# Reading an antibody interface with a DUF3958 protein, mutant by mutant

The starting design is an antibody Fv modelled against a helical surface of a DUF3958 domain-containing protein from Bacillaceae. All structures and outcomes here come from computation, not from experiment.

Target sequence: MSQDIEKQINQLNEKLRSLSEEQSQNQHAIQKQEQTEADFYEWKGQSYRLFDRILETWHNDRELGQFFHNLRQDAQQMERKLTHELEDQKEMLLKEKQNLSNLENDLYHQRQKLAQEVKS

Starting design: VH: QITLKESGPTLVKPTQTLTLTCTVSGFDLAKEKMHWIRQPPGKALEWLGVIKIDDTTKYNAAFMSRLTITKDNSKNQVVLTMNNMDPVDTATYYCARRLEGTNVFEYWGQGTLVTVSS VL: DIQMTQSPSSLSASVGDRVTITCKASQDIEDALAWYQQKPGKAPKLLIYDATRRLTGVPDRFSGSGYGTDFTFTISSLQPEDIATYFCQQDDRPPLTFGQGTKLEIK

Modelled complex:
Amino acid sequence: MSQDIEKQINQLNEKLRSLSEEQSQNQHAIQKQEQTEADFYEWKGQSYRLFDRILETWHNDRELGQFFHNLRQDAQQMERKLTHELEDQKEMLLKEKQNLSNLENDLYHQRQKLAQEVKS
Amino acid sequence: QITLKESGPTLVKPTQTLTLTCTVSGFDLAKEKMHWIRQPPGKALEWLGVIKIDDTTKYNAAFMSRLTITKDNSKNQVVLTMNNMDPVDTATYYCARRLEGTNVFEYWGQGTLVTVSS
Amino acid sequence: DIQMTQSPSSLSASVGDRVTITCKASQDIEDALAWYQQKPGKAPKLLIYDATRRLTGVPDRFSGSGYGTDFTFTISSLQPEDIATYFCQQDDRPPLTFGQGTKLEIK
């Protein structure tokens, strides 16, 4: 009985170590996601300033003015789509973080319970 | 084969709490945002709120104090709870799923009419 | 909140007519606008998103145009099955808001 409980505790410790690696990978992915979001936000600002200057330069040319206006609209649609995709990806990473945390708490509870049984 | 179906009571008394369940199939609820929208008879649609992929919520400020949206991915269910119902809350209630990459709604439940009356 | 104002509130037209409905946003929403068809007792059906893009399976007689605050929905040749109420919706920012609708009838 005591040796069997100690084997179970060892198995839980192995699971906790593997879980810690998954949590580290998840946190790294969240940090990379946040950097990508920051880069995308900066790119949006650069895109806005570029089109603003282009449209100011060509607004009096009927064909070129309309052409650049249409390009700005297309860029804004892509920016909105990418914003949604980045939001969804971050939400998935945060859900995974929560799931891993919940599993960690469950494994700690199981180990604590087994440790109390050994002492009794 | 994506389907959404609202279920719950059709008659609620003033001050009572409304609970509606949206049962979904044909997609992974854990990977989707789910919205609740209502339509009072003869009036415009009103967006109530959304439960996001990370299980956080965003509510329309007009309803925020009375509104809770939760989900249970294992049961394929999204639940709307609305406290302190009033006759002005009489409406058809819809759950909806967005068109990918937007916040417009491609998939709707059939809707359920909830009447709030003494 | 962004208010969406449709006009007209109702209209009657004959089969084959060109029908135009307008939607005005109280603030600039770029092209973040959708159009829905709703028949009595049914949920809304999405027709147009991003102001001009038809959802797959929607007939090409339905079209949308506009940018910023002023948007137009057109049925190029009205069919008997097009009797419905039509709504616009902005999806630029929460809360998501809808127009009051335009009821379309056949003469």

Numbering runs sequentially along each chain and follows no antibody scheme. Heavy-chain Lys33 and Arg98 face an acidic patch formed by target Asp88 and Glu91. Heavy-chain residues 52 to 54 rest against Glu91, and heavy-chain Asp55 pairs with target Lys95. Light-chain Glu30, Asp31 and Asp50 gather around target Arg80, while light-chain Tyr67 reaches target Gln73 and Gln76.

Each mutant is built on, and compared with, the best design so far: the baseline.

## Heavy-chain p.Thr102Asn

Q: Thr102, in CDR-H3, only grazes target His84. Does predicted binding go up, go down or stay flat with asparagine there?

A: Down. The mutant has no reliable pose, and so faint an original contact does not explain the loss.

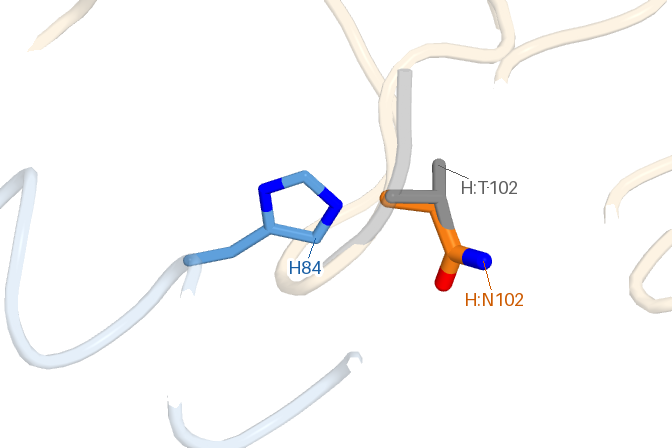
Heavy-chain p.Thr102Asn beside target His84, with the old side chain gray, the new one orange and the target residue blue. The close-ups each come from a single predicted structure, whose polar contacts are dashed; the text follows the consensus of the predictions, so the two can differ.

## Heavy-chain p.Arg98His

Q: Arg98, in CDR-H3, forms a salt bridge with target Asp88. Would histidine make binding weaker or stronger?

A: Much weaker, the prediction says, with no dependable placement. Histidine is shorter and mostly neutral, so it probably cannot maintain the bridge.

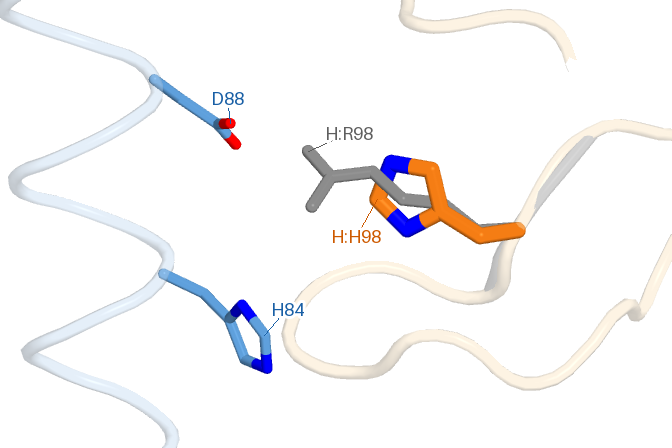
Heavy-chain p.Arg98His laid onto the baseline pose, with target His84 and Asp88.

## Heavy-chain p.Asp54Ser + light-chain p.Glu30Met + light-chain p.Asp31Phe

Q: Heavy-chain Asp54 lies against the like-charged target Glu91. Light-chain Glu30 and Asp31 form salt bridges with target Arg80, and Asp31 also packs against and hydrogen-bonds to target Gln77. With all three replaced, would the antibody hold on more firmly?

A: No, it is predicted to hold less firmly, and its pose is uncertain. Removing acidic partners of Arg80 is a plausible cause, though no single substitution can be blamed.

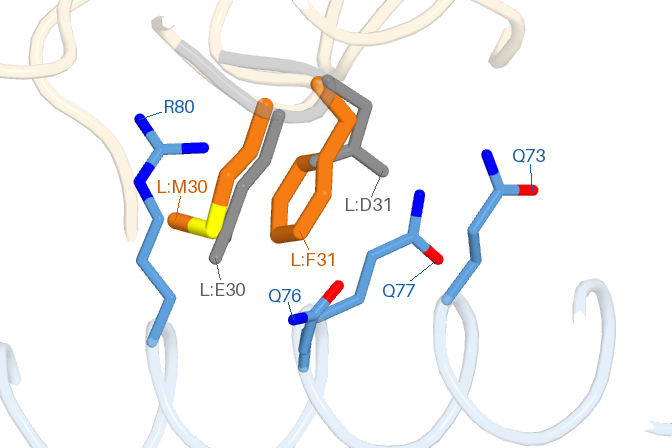
Light-chain p.Glu30Met + p.Asp31Phe with target Gln73, Gln76, Gln77 and Arg80.

## Heavy-chain p.Lys33Arg + p.Asp54Ser + p.Thr102Ser

Q: Lys33 bridges target Asp88 and Glu91, Asp54 also meets Glu91, and Thr102 brushes target His84. Is computed binding up, down or flat after these substitutions?

A: Far down, with no trustworthy pose. Arginine keeps the charge, but its broader tip may not fit where lysine does. Either serine could also be responsible.

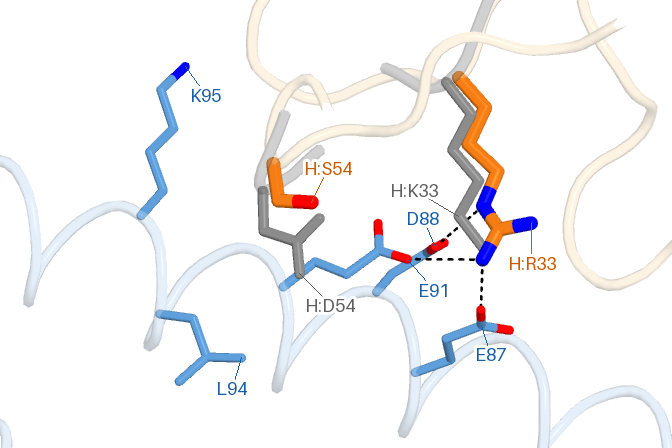
Heavy-chain p.Lys33Arg + p.Asp54Ser with target Glu87, Asp88, Glu91, Leu94 and Lys95.

## Heavy-chain p.Asn103Tyr

Q: Asn103, in CDR-H3, makes only glancing contact with target His84. Would tyrosine give weaker or stronger binding?

A: Probably neither, as the predictions are roughly equal. The tyrosine ring settles against His84, but that brings no clear benefit, and the baseline stays as it is.

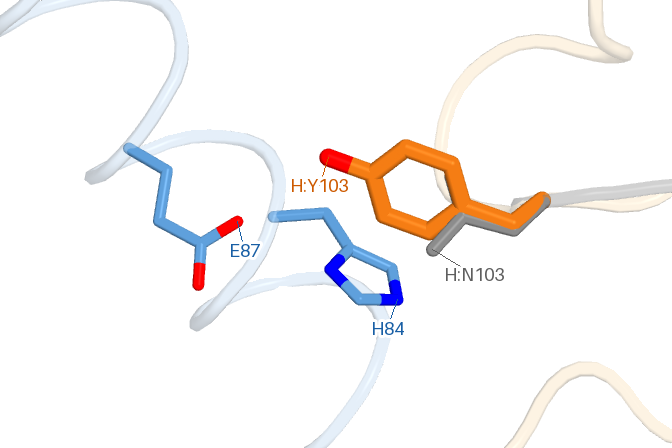
Heavy-chain p.Asn103Tyr with target His84 and Glu87.

## Light-chain p.Asp92Leu

Q: Asp92, in CDR-L3, has no consistent contact with the target. With leucine in its place, would the antibody grip more firmly?

A: Yes, more firmly in the model, and this mutant becomes the baseline. Leu92 only skims target Arg80, which hardly explains the gain. Removing a charge from an already acidic part of the light chain may help its loops settle.

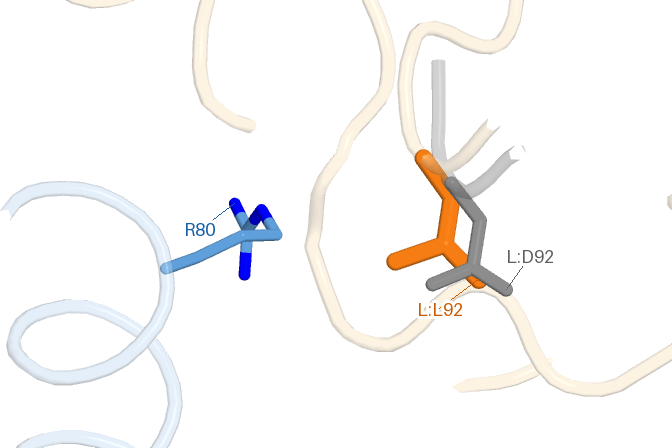
Light-chain p.Asp92Leu with target Arg80.

## Light-chain p.Ala32Asp

Q: Ala32, in CDR-L1, sits against target Arg80. Does aspartate send predicted binding up or down, or leave it flat?

A: Sharply down, and the antibody cannot be placed with confidence. Although aspartate complements arginine's charge, Arg80 already has acidic partners. Another may crowd and repel them while displacing a snug methyl contact.

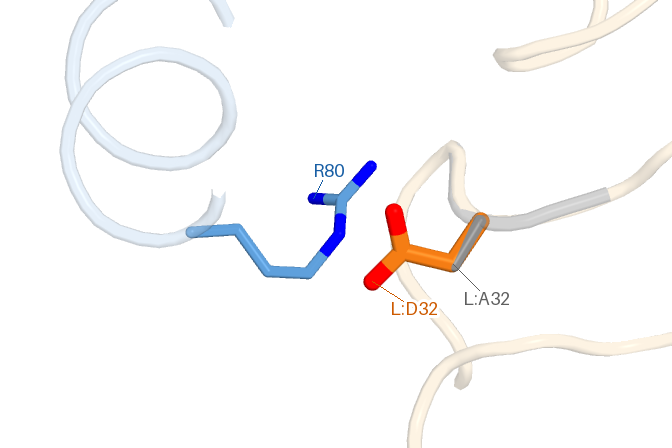
Light-chain p.Ala32Asp overlaid on the baseline pose, with target Arg80.

## Heavy-chain p.Lys33Ser + heavy-chain p.Ile53Thr + light-chain p.Asp31Ser

Q: Heavy-chain Lys33 pairs with target Asp88 and Glu91. Heavy-chain Ile53 lies across both and target Met92, with a backbone hydrogen bond to Glu91. Light-chain Asp31 engages target Gln77 and Arg80. Would small hydroxyl side chains at these positions make binding weaker or stronger?

A: Far weaker, by prediction, and no convincing pose emerges. The mutant probably gives up salt bridges on both chains along with nonpolar packing, but these costs cannot be separated.

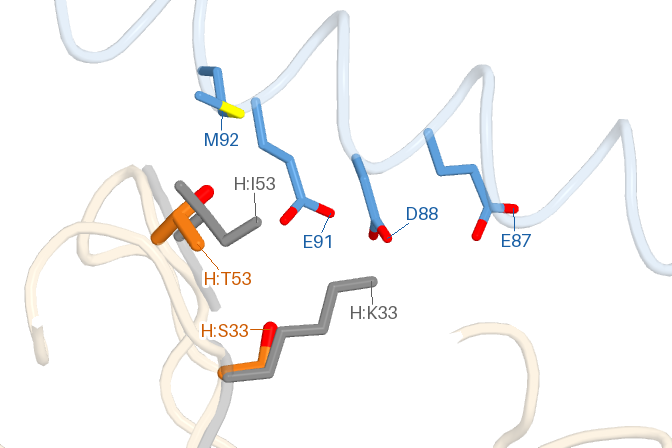
Heavy-chain p.Lys33Ser + p.Ile53Thr laid onto the baseline pose, with target Glu87, Asp88, Glu91 and Met92.

## Light-chain p.Ala32Ser

Q: Serine adds a hydroxyl to the Ala32 methyl group that meets target Arg80. Would the antibody hold on more firmly?

A: No, the computed hold is much less firm, and the pose is unresolved. So large a loss from so small a change suggests that this spot tolerates little extra bulk or polarity, even without a charge.

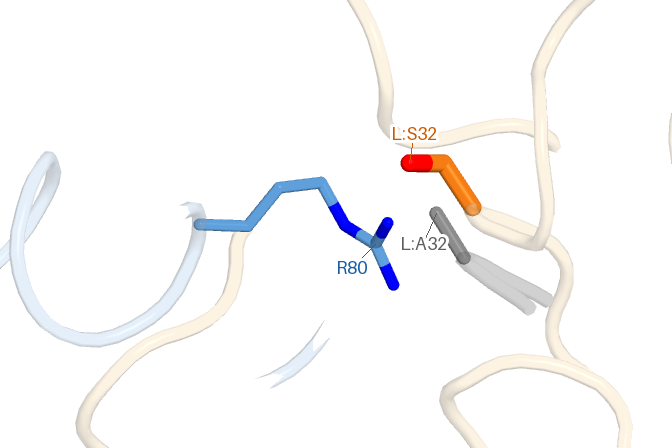
Light-chain p.Ala32Ser with target Arg80.

## Light-chain p.Arg53Lys

Q: Arg53, in CDR-L2, hydrogen-bonds to target Gln77. With lysine, is modelled binding up, down or flat?

A: Up, and Lys53 joins Leu92 in the baseline. It keeps the bond to Gln77 and sits near target Lys81, a like charge that would ordinarily be unfavorable. The contacts do not account for the gain, though the slimmer side chain may fit more easily.

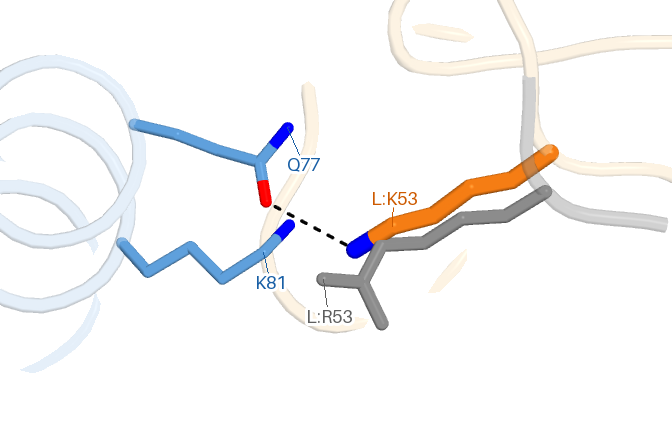
Light-chain p.Arg53Lys with target Gln77 and Lys81.

## Heavy-chain p.Asp54His + heavy-chain p.Arg98Lys + light-chain p.Leu92Tyr

Q: Heavy-chain Asp54 rests on target Glu91, heavy-chain Arg98 pairs with target Asp88, and light-chain Leu92 brushes target Arg80. Would this mutant bind more weakly or more strongly than the baseline?

A: Much more weakly, according to the prediction, with no reliable pose to inspect. Lysine may reach Asp88 less well than arginine does, or either new ring may fit poorly. This mutant alone cannot tell us which.

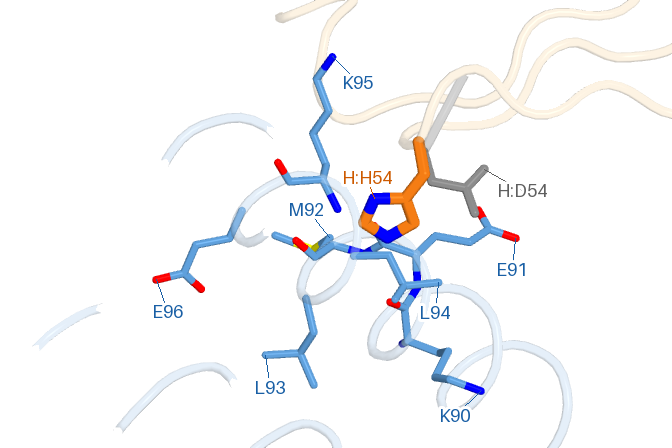
Heavy-chain p.Asp54His laid onto the baseline pose, with target Lys90 through Glu96.

## Light-chain p.Glu30Ser

Q: In the baseline, Glu30 lies against target Gln76 and forms a salt bridge with target Arg80. Would serine give a firmer hold?

A: No, a looser one is predicted. Ser30 scarcely reaches Arg80, and light-chain Lys53 loses its hydrogen bond to target Gln77. Glutamate's length and charge both appear useful here.

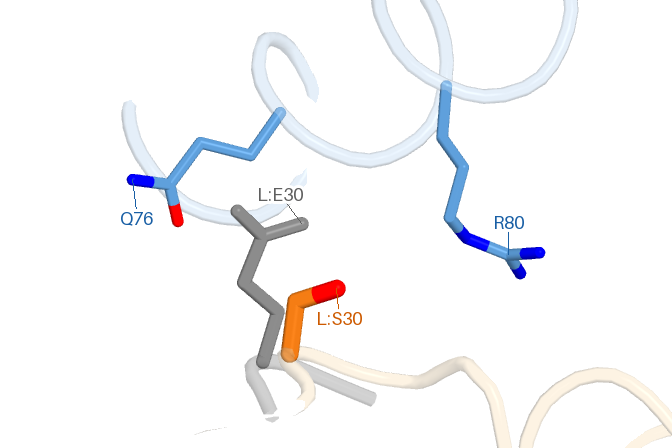
Light-chain p.Glu30Ser with target Gln76 and Arg80.

## Heavy-chain p.Asp54His

Q: Asp54, in CDR-H2, touches target Glu91, placing negative charges close together. With histidine as the only substitution, does predicted binding go up, go down or stay flat?

A: A long way down, with no settled pose. The contacts offer no clear explanation, but aspartate may support the loop's shape, or the ring may be too bulky. This substitution could be enough to explain the loss in the earlier mutant that contains it.

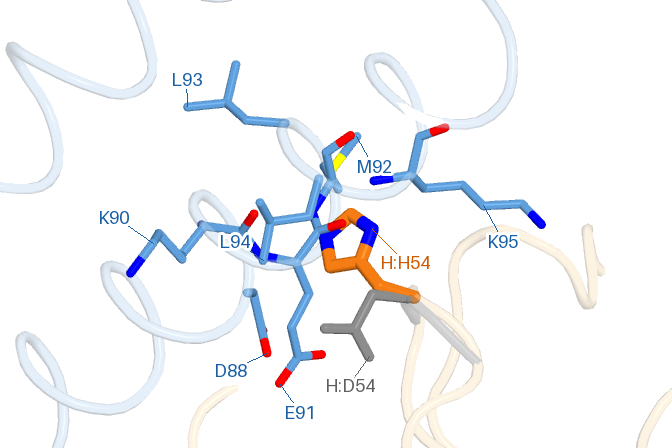
Heavy-chain p.Asp54His overlaid on the baseline pose, with target Asp88 and Lys90 through Lys95.

## Heavy-chain p.Thr57Ala + heavy-chain p.Asn103Trp + light-chain p.Thr52Ser

Q: Neither threonine has a lasting contact with the target, and heavy-chain Asn103 just grazes target His84. Would the combination make binding weaker or stronger?

A: Stronger, the model suggests, and all three substitutions enter the baseline. Trp103 packs against His84, and heavy-chain Asp55 gains packing against target Lys95. Heavy-chain Asp54 no longer holds its charge close to target Glu91, while light-chain Asp50 loses a salt bridge with target Lys81.

The broad tryptophan ring is a tempting explanation. However, tyrosine also meets His84 without a clear gain, and tryptophan is not tested alone, so the credit belongs to the set.

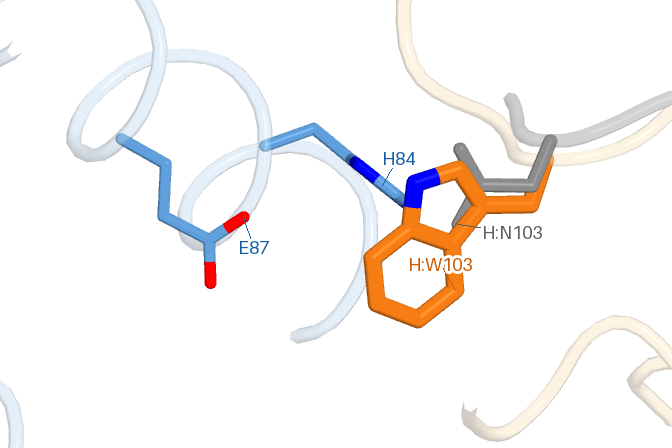
Heavy-chain p.Asn103Trp with target His84 and Glu87.

## Light-chain p.Ala32Gln

Q: Glutamine puts a longer, neutral side chain where Ala32 touches target Arg80. Would the antibody hold on more firmly?

A: No, far less firmly in the prediction. Gln32 still rests on Arg80, but light-chain Asp50 loses its salt bridge to that residue and its packing against target Gln77. Light-chain Glu30 also loses its packing against target Gln76. The larger side chain seems to disturb its neighbors.

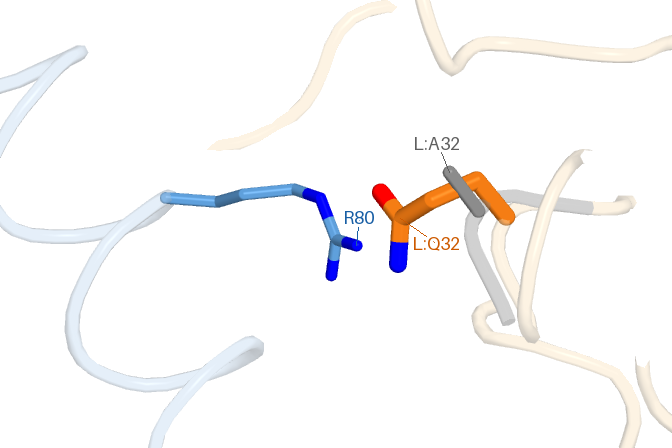
Light-chain p.Ala32Gln with target Arg80.

## Heavy-chain p.Gly101Asp

Q: Gly101, in CDR-H3, lightly touches target Lys81 and His84. Is computed binding up, down or flat with aspartate?

A: Flat, so the baseline keeps glycine. Asp101 packs against target Lys81 and Glu85, but its charge lies near those of target Glu85 and Asp88. Added contact and repulsion may cancel out.

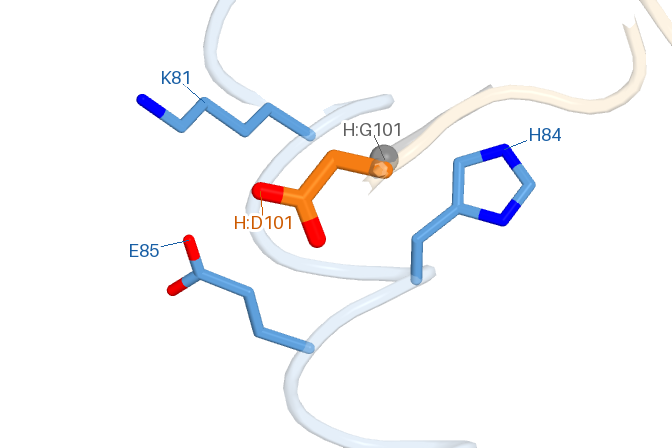
Heavy-chain p.Gly101Asp with target Lys81, His84 and Glu85.

## Light-chain p.Ala32Asp on the current baseline

Q: Ala32 still sits against target Arg80, now with substitutions in nearby loops. In this setting, would aspartate make binding weaker or stronger?

A: Far weaker is again the prediction, and no dependable pose results. Together with serine and glutamine, this points to a position that needs a small, nonpolar side chain.

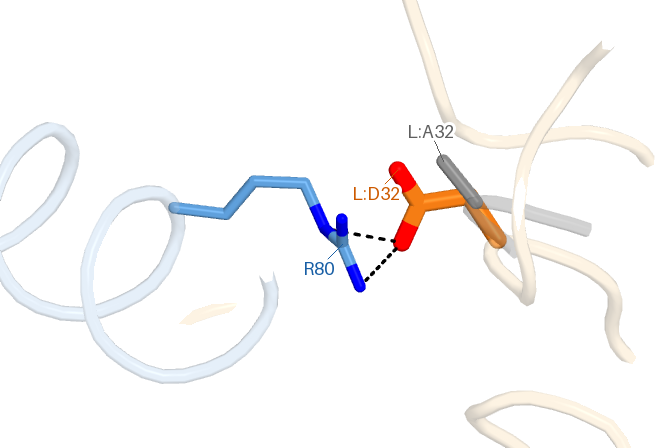
Light-chain p.Ala32Asp with target Arg80.

## The resulting design

The best design of the series carries heavy-chain p.Thr57Ala + p.Asn103Trp and light-chain p.Thr52Ser + p.Arg53Lys + p.Asp92Leu. Its predicted binding is far better than that of the starting design, and its interface is modelled with moderate confidence.

Final design: VH: QITLKESGPTLVKPTQTLTLTCTVSGFDLAKEKMHWIRQPPGKALEWLGVIKIDDTAKYNAAFMSRLTITKDNSKNQVVLTMNNMDPVDTATYYCARRLEGTWVFEYWGQGTLVTVSS VL: DIQMTQSPSSLSASVGDRVTITCKASQDIEDALAWYQQKPGKAPKLLIYDASKRLTGVPDRFSGSGYGTDFTFTISSLQPEDIATYFCQQDLRPPLTFGQGTKLEIK

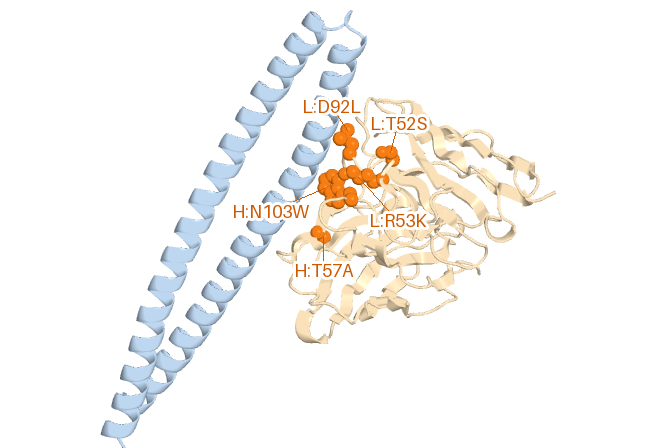
The whole final complex, with the target pale blue, the antibody pale orange and the side chains that differ from the start as orange spheres.

## What this target wants from a binder

The predictions favor complementary charges across the site. Target Asp88 and Glu91 call for long, basic side chains, supplied by heavy-chain Lys33 and Arg98, with packing from heavy-chain Ile53. Of these, only Arg98 is tested alone. Target Lys95 pairs with heavy-chain Asp55, while target Arg80 is best served by acidic light-chain residues at 30, 31 and 50 around a small, nonpolar Ala32.

Around these anchors, the predictions prefer leucine to aspartate at light-chain 92, and lysine to arginine at light-chain 53, facing target Gln77. Heavy-chain Trp103 against target His84 is favored in combination with heavy-chain Ala57 and light-chain Ser52.

They argue against larger or polar side chains at light-chain 32, serine at light-chain 30, histidine at heavy-chain 54 or 98, and asparagine at heavy-chain 102. Charge alone is an incomplete guide: adding an acid beside target Arg80 and removing one beside target Glu91 both look sensible, yet each can sharply lower predicted binding.